# Reading a minibinder interface, swap by swap

The target is the bacterial ribosome hibernation promoting factor.

Target sequence: MIINITSRHDKVSPAVREKIESWLENSQSHFDIISSAQVTIDKKDRQEDVEAILHACGREVVAKASADNLYAALDAVADKIDRQLSKLRDKQTHKKGATKHTELIGDDAVNDEVFEEEEEVYLA

Starting minibinder: SKRLLLRIFRRALRETKEELEAGEFPNFRAFRNDAMFRFKFIVRIYAGPTDPEDFREVSEYGERQARKIYERWLKSQ

Predicted structure:
């Protein structure tokens, strides 16, 4: 799967890029129909605009969303894309449900040293 | 699992706290919303199906931690 991530106002931070790439990789793992994805981020005033253009099953799947928070806009786009991919897959195949192929976040959170103080307060 | 959701929230809070320390937020609501939506998006990426009650409980805990972080930062300004 080919992934291209662009921002029209600035470059995409490594943290944001990683999250978008992980979303698209997980979507392809679940749906297995995506050949490419283009994600474009644009910020004007206090609005975050996100557009995703995917090629799946020989078709173009497009979703857009705007929010005052980037992750809110990303989540809205991801939800719209997931719904469209589900429709494409349903038309090709029967309704056999998803399996347990979601990758677990094993030791990725081991580096949470910054919040150990907060955890102690919570437990107390 | 609740343990996985707690790990995800700690990551989301850490990243949002870094932005707070850089002066990126005008108020608590903006800081809290960024943390909560970042958490939601990371859960979408990594957790798969989750128990709605576990999600709610971790979210409530996380909002309390976000307020503590913000108030501590505000006092340091």
């Amino acid at each position: 799967m080919i992934i291209n991530i662009t921002s029209r106002h600035d470059k995409v931070s490594p943290a944001v890029r990683e999250k978008i790439e992980s979303w698209l990789e997980n979507s392809q793992s679940h749906f297995d129909i995506i050949s490419s994805a283009q994600v474009t981020i644009d910020k004007k005033d206090r609005q975050e605009d996100v557009e995703a253009i995917l090629h799946a099953c020989g078709r173009e799947v497009v979703a857009k969303a705007s929010a005052d928070n980037l992750y809110a806009a990303l989540d809205a786009v991801a939800d719209k894309i997931d719904r469209q991919l589900s429709k494409l897959r349903d038309k090709q195949t029967h309704k056999k449900g998803a399996t347990k192929h979601t990758e677990l976040i094993g030791d990725d959170a081991v580096n949470d040293e910054v919040f150990e103080e907060e955890e102690e307060v919570y437990l107390a | 699992s609740k343990r996985l959701l707690l790990r995800i929230f700690r990551r989301a809070l850490r990243e949002t706290k870094e932005e707070l320390e850089a002066g990126e937020f005008p108020n608590f609501r903006a800081f809290r919303n960024d943390a909560m939506f970042r958490f939601k998006f990371i859960v979408r990426i990594y957790a798969g199906p989750t128990d709605p009650e576990d999600f709610r409980e971790v979210s409530e805990y996380g909002e309390r931690q976000a307020r503590k972080i913000y108030e501590r930062w505000l006092k340091s300004q």

Every structure and outcome here is a computed prediction, and no affinity has been measured.

## Helix 2 and the target's Asn69 to Asp82 stretch

The first variant, Arg44Ile, has far weaker predicted binding than the starting design. Arg44, on the binder's helix 2, forms salt bridges with the target's Asp75, Asp79 and Asp82 and lies against Ala78. With isoleucine, the binder cannot be placed reliably, probably because a short, uncharged side chain offers this acidic cluster nothing. The start remains the incumbent, the best design so far, on which each new swap is made.

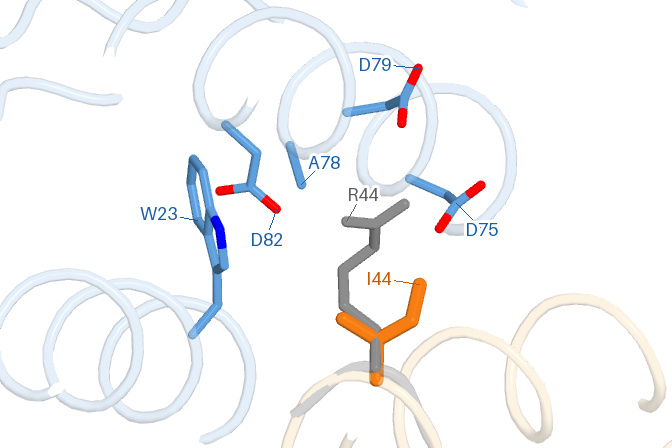
Arg44Ile laid onto the earlier pose near target Asp75, Asp79 and Asp82, with the old side chain gray, the new one orange and target residues blue. Only one of the repeated predictions is pictured each time, with dashes for its possible hydrogen bonds; the discussion ignores those that don't recur across predictions.

Phe37Trp also weakens predicted binding sharply. The phenylalanine on helix 2 rests against the target's Asn69, Tyr71 and Ala72, while the tryptophan variant yields no trustworthy complex. Both side chains are aromatic, so the larger double ring may simply not fit.

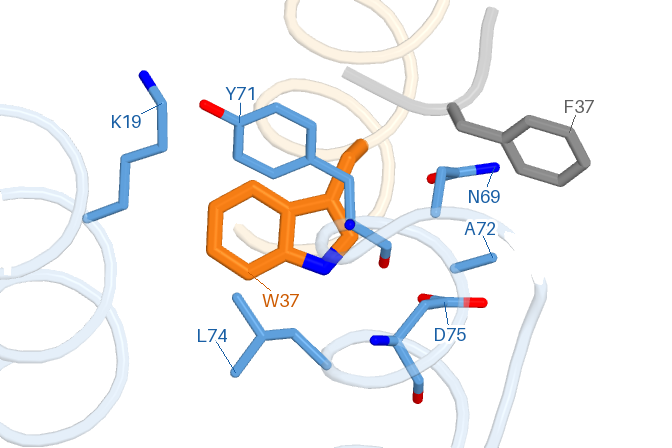
Phe37Trp beside target Asn69, Tyr71 and Ala72.

With Asp34Leu, predicted binding is much weaker. Asp34, a turn earlier on the same helix, makes a hydrogen bond to Asn69 in a target loop. Leucine's side chain can make no such bond, and the binder's placement becomes uncertain, suggesting that a greasy group suits this spot poorly.

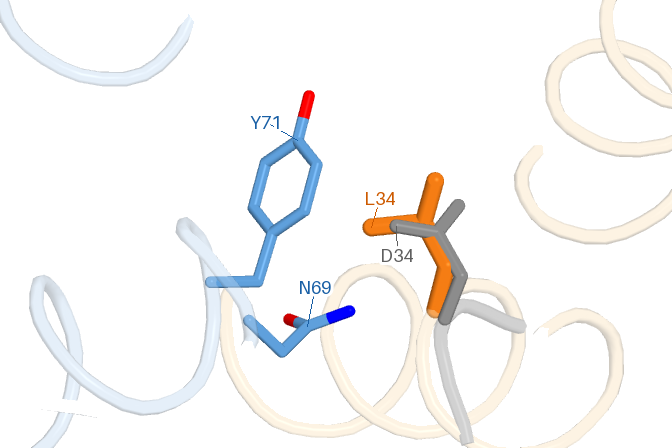
Asp34Leu overlaid on the earlier pose, with target Asn69 and Tyr71.

## The start of helix 1

Leu4Tyr makes predicted binding far stronger, and this variant becomes the incumbent. Leu4 touches the target's Ile105, yet the tyrosine has no lasting partner on the target. The binder shifts, and its Arg44 stops packing against target Asp79. These contacts do not explain the gain.

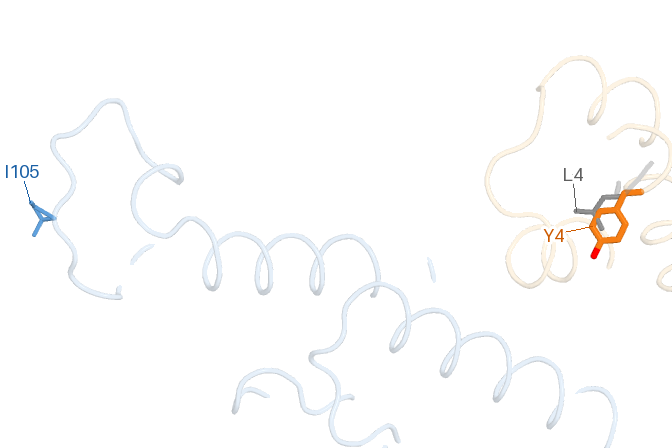
Leu4Tyr with target Ile105.

## The middle of helix 2

Predicted binding falls steeply with Asp34Thr. Threonine keeps the hydrogen bond to target Asn69, but the binder moves and its Tyr46 loses a hydrogen bond to target Glu18. A bond to Asn69 is evidently not enough, so aspartate's charge or shape may matter. Threonine also branches close to the backbone, which tends to suit helices poorly.

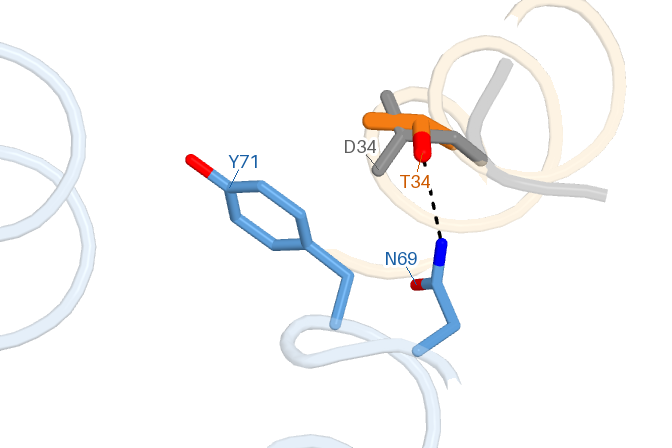
Asp34Thr next to target Asn69 and Tyr71.

Lys40Gly leaves predicted binding far weaker. The binder's Lys40 lies along target Asp75 and forms a salt bridge with it, whereas the glycine variant has no dependable docked position. Removing the side chain erases the charge pair and may also loosen helix 2.

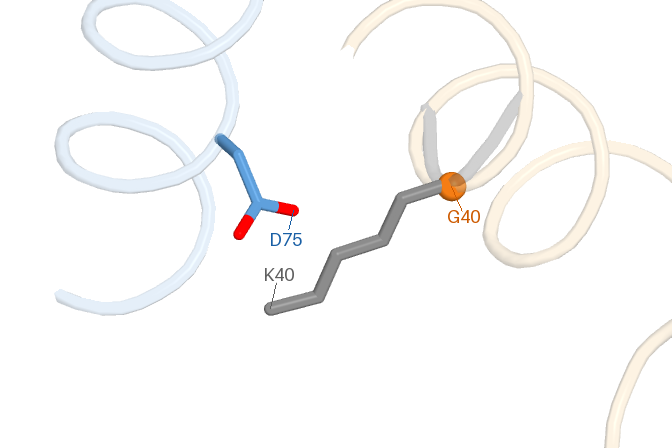
Lys40Gly placed on the earlier pose, with target Asp75.

Phe37Gly brings a large drop in predicted binding too. Where the ring covers target Asn69, Tyr71 and Ala72, glycine only grazes the latter two. The binder repositions, bringing its Pro26 against target Arg46 and breaking the bond from its Asp34 to Asn69. Lost packing and a more flexible helix could both contribute.

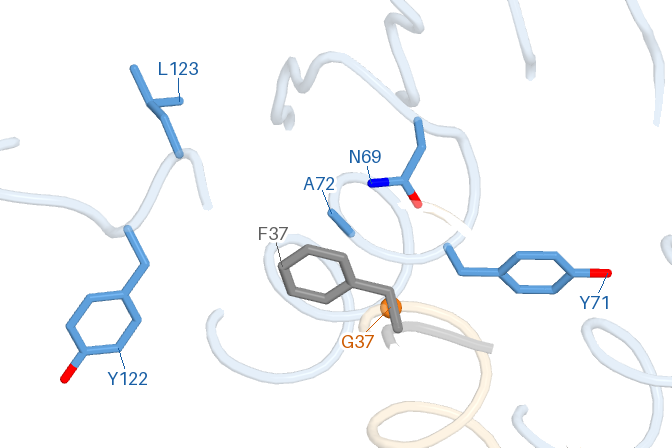
Phe37Gly with target Asn69, Tyr71, Ala72, Tyr122 and Leu123.

For Phe37Pro, predicted binding is again much weaker. Proline touches the same target residues as phenylalanine, but the pose changes around it. The binder's Arg11 loses its salt bridge to target Glu18, and its Arg38 loses a hydrogen bond to target Tyr71. Arg11 does move clear of the target's like-charged Lys19, and binder Arg44 packs against Asp79 again, but these changes apparently fall short of compensating. Proline may distort the helix that carries most of the interface.

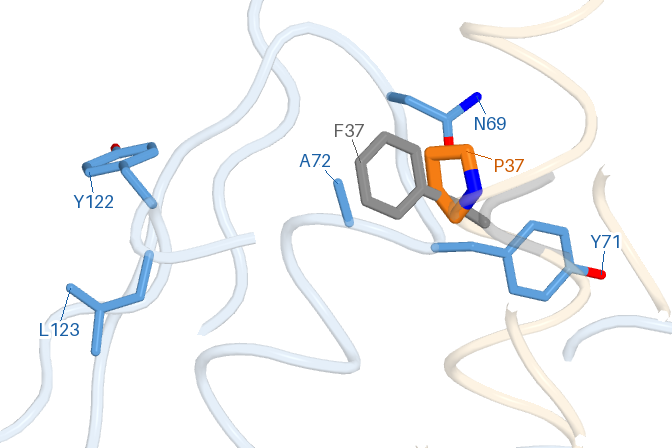
Phe37Pro with target Asn69, Tyr71, Ala72, Tyr122 and Leu123.

## The flanking helices and the salt bridges

Phe9Leu gives stronger predicted binding and joins Leu4Tyr in the incumbent. Neither side chain at this helix 1 position keeps in contact with the target. The pose adjusts, and binder Arg38 gives up its hydrogen bond to target Tyr71. Leucine might change how the binder's own helices fit together, but the interface offers no clear reason for the improvement.

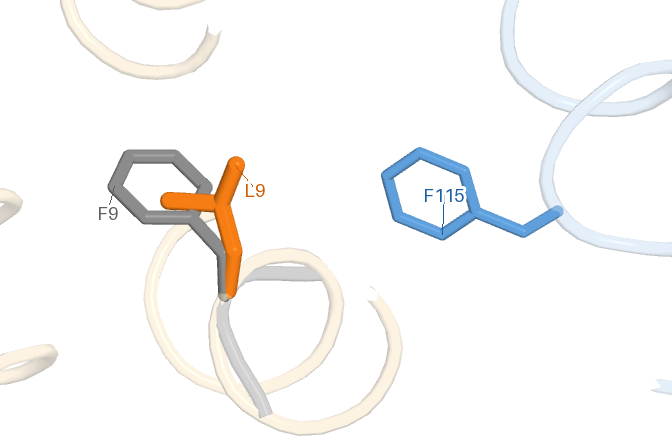
Phe9Leu with target Phe115, the old binder laid onto the new pose.

With Arg11Trp, predicted binding becomes far weaker. Arg11 on helix 1 pairs with target Glu18, although it also sits near the positive Lys19. The tryptophan variant cannot be docked with confidence. Either the missing salt bridge or the bulky ring could be responsible, and this swap alone cannot separate them.

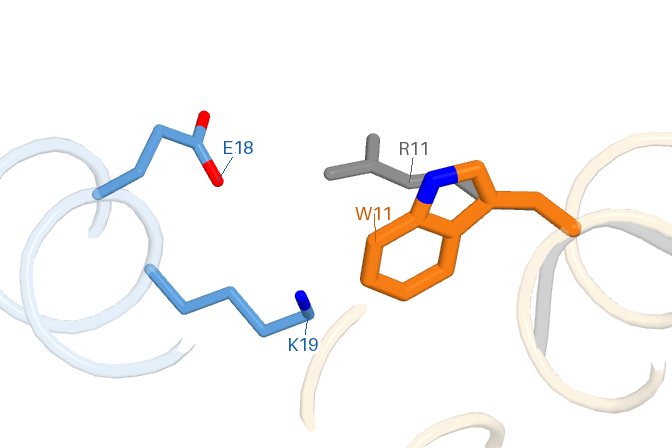
Arg11Trp superimposed on the earlier pose, with target Glu18 and Lys19.

Tyr61Trp leaves predicted binding about the same. Tyr61, on the binder's helix 3, has no consistent target contact, while tryptophan reaches target Glu118 in a shifted pose. The added contact appears to be worth little, and the incumbent keeps its tyrosine.

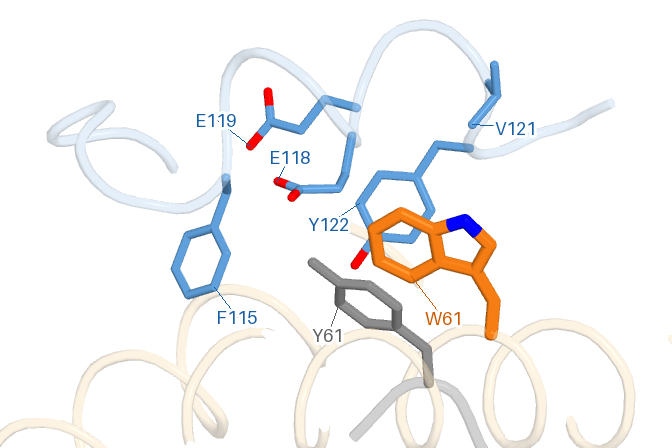
Tyr61Trp with target Phe115, Glu118, Glu119 and Tyr122.

Glu15Asp greatly weakens predicted binding. Glu15 on helix 1 forms a salt bridge with target Lys19, and with aspartate no reliable complex emerges. The charge is unchanged but the side chain is one carbon shorter, which suggests that this pairing depends on reach.

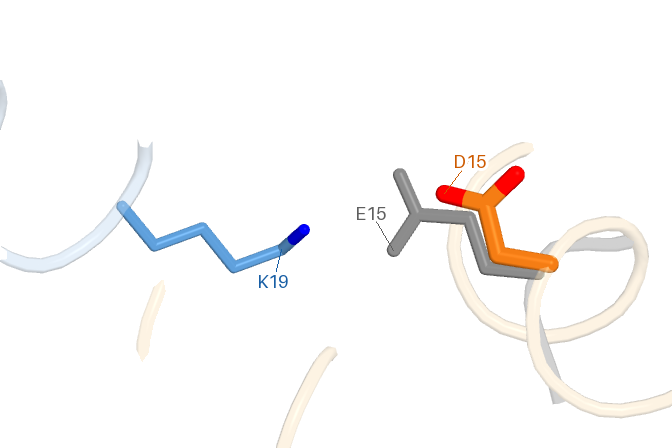
Glu15Asp laid onto the earlier pose, with target Lys19.

Back on helix 2, Lys40Tyr has far weaker predicted binding. Tyrosine cannot replace lysine's salt bridge to target Asp75, and the binder's position is left in doubt. Since both tiny glycine and a large aromatic ring fare badly here, the missing positive charge is the likeliest common cause.

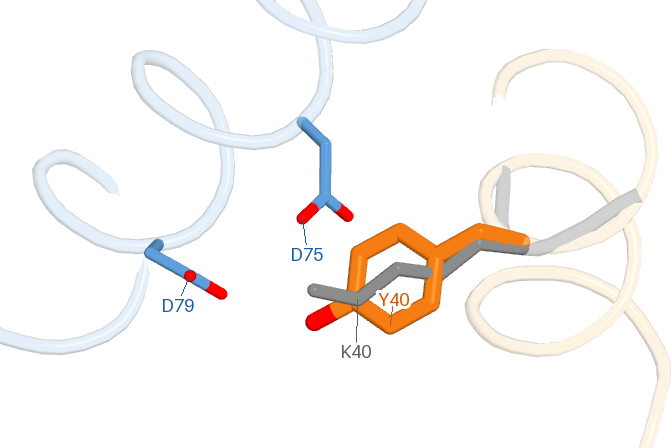
Lys40Tyr overlaid on the earlier pose, with target Asp75 and Asp79.

Predicted binding is essentially unchanged by Arg11Asn, so the incumbent stays. Asparagine has no regular target partner, giving up both the attraction to Glu18 and the repulsion from Lys19, which may roughly cancel. The binder also shifts, taking its Phe37 off target Asn69. Because the salt bridge proves dispensable here, tryptophan's poor result at this position more likely reflects its bulk or hydrophobicity.

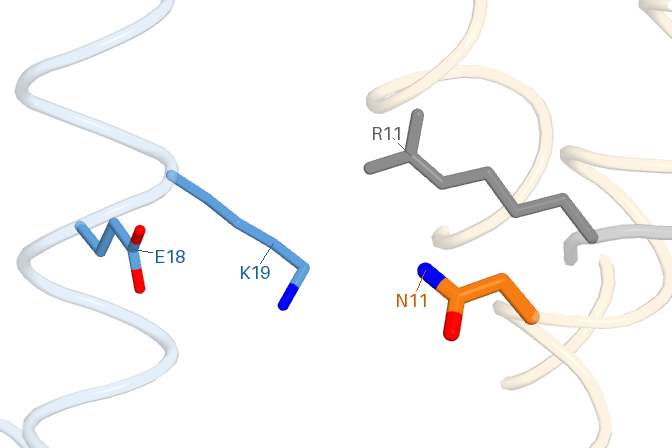
Arg11Asn with target Glu18 and Lys19.

## Around the target's Asn69 loop

Asp34Thr, now made on the Leu4Tyr/Phe9Leu incumbent, once more gives much weaker predicted binding. Here the aspartate both bonds to target Asn69 and leans on Tyr71, while threonine only brushes them as the binder moves. Seeing the penalty in two backgrounds strengthens the case that threonine is a poor substitute.

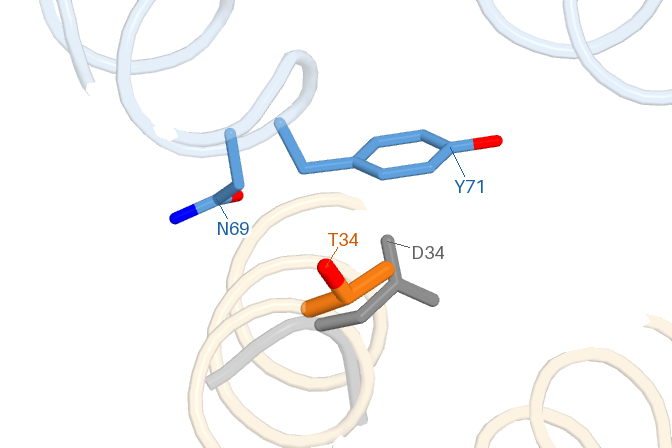
Asp34Thr beside target Asn69 and Tyr71.

Asn33His makes no appreciable difference to predicted binding and is not carried forward. Asn33 on helix 2 hardly reaches target Asn69, whereas histidine packs against it and hydrogen-bonds to Asp68. In the altered pose, binder Arg44 gains a hydrogen bond to the backbone of target Asp75. However, binder Phe37 leaves Asn69, and binder Ile45 loses its backbone hydrogen bond to target Asn26. The gains and losses seem to balance.

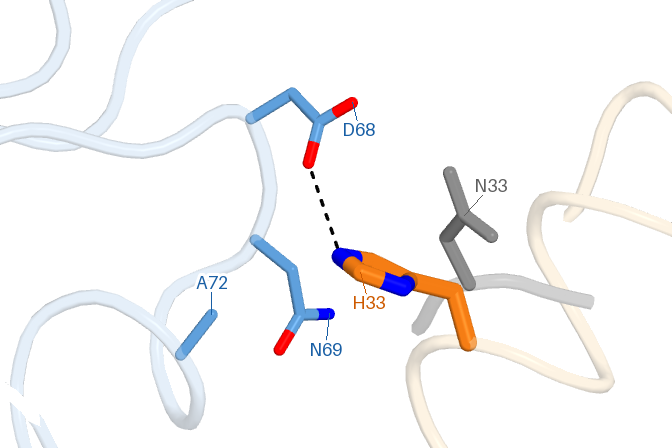
Asn33His with target Asp68, Asn69 and Ala72.

Asp34Trp sends predicted binding far below the incumbent's. Aspartate's contacts with target Asn69 and Tyr71 give way to a complex too uncertain to interpret. Leucine, threonine and tryptophan all fare poorly here, pointing to a preference for a compact, negatively charged side chain.

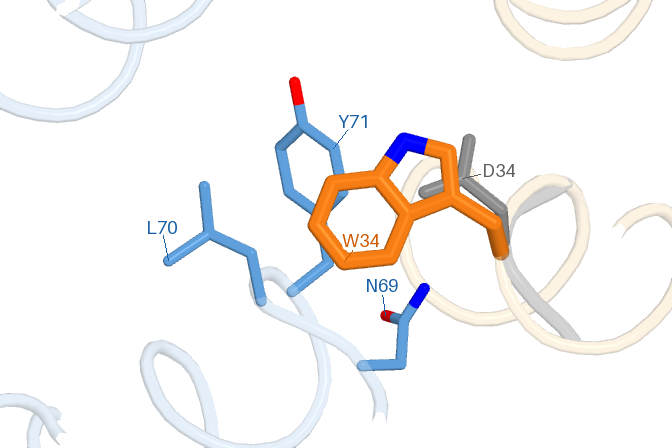
Asp34Trp placed on the earlier pose, with target Asn69, Leu70 and Tyr71.

Phe37Asp strengthens predicted binding, and the variant takes over as incumbent. Aspartate preserves the packing against target Asn69, Tyr71 and Ala72 and adds a hydrogen bond to Asn69. As the binder resettles, its Asp34 loses its own hydrogen bond to Asn69, and its Ile45 loses the backbone bond to target Asn26. Position 37 evidently does not need a ring. Aspartate plausibly gives the loop a polar partner while avoiding tryptophan's bulk, glycine's gap and proline's backbone strain.

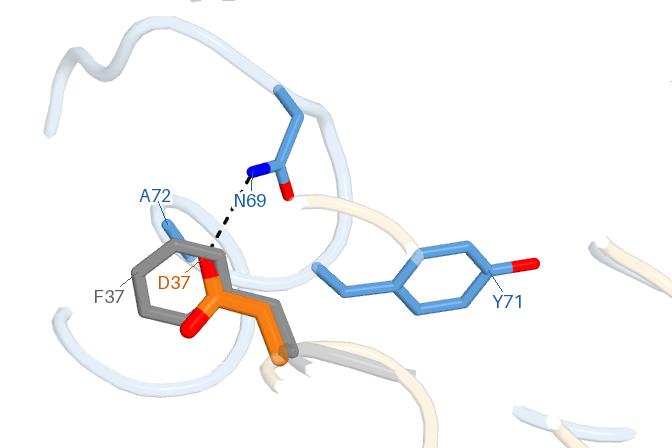
Phe37Asp beside target Asn69, Tyr71 and Ala72.

## The whole interface

The best design overall is Leu4Tyr/Phe9Leu/Phe37Asp, with a confidently modelled interface and far stronger predicted binding than the start.

Final sequence: SKRYLLRILRRALRETKEELEAGEFPNFRAFRNDAMDRFKFIVRIYAGPTDPEDFREVSEYGERQARKIYERWLKSQ

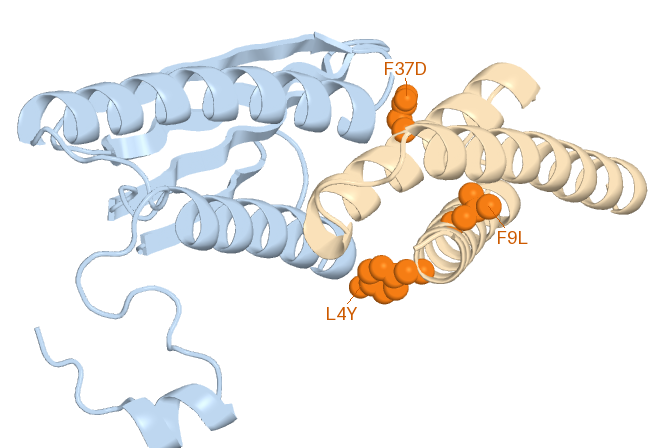
The final complex, with the target pale blue, the binder pale orange and the side chains changed by Leu4Tyr/Phe9Leu/Phe37Asp shown as orange spheres.

The predictions favor a binder whose helix 2 meets the target's acidic patch with long, positive side chains: Lys40 for target Asp75, and Arg44 for Asp75, Asp79 and Asp82. On helix 1, they favor a glutamate at position 15, long enough to reach target Lys19. Position 11 accepts either arginine or asparagine. Tyr4 and Leu9 are preferred as well, for reasons their contacts do not reveal.

In the modelled core, binder Phe41 nestles against target Lys19, Trp23, Tyr71, Leu74 and Asp75. The binder's Ile42 and Ile45 add hydrophobic packing around Lys19, its Arg38 rests on Tyr71, and its Tyr46 hydrogen-bonds to Glu18 and Ser22. None of these binder residues is varied, so their importance is inferred from the structure alone.

Beside the target's Asn69 loop, the predictions favor compact aspartates at binder positions 34 and 37. They disfavor tryptophan at 11, 34 or 37, leucine or threonine at 34, and glycine or proline at 37, along with shortening Glu15 or removing the positive charge at 40 or 44.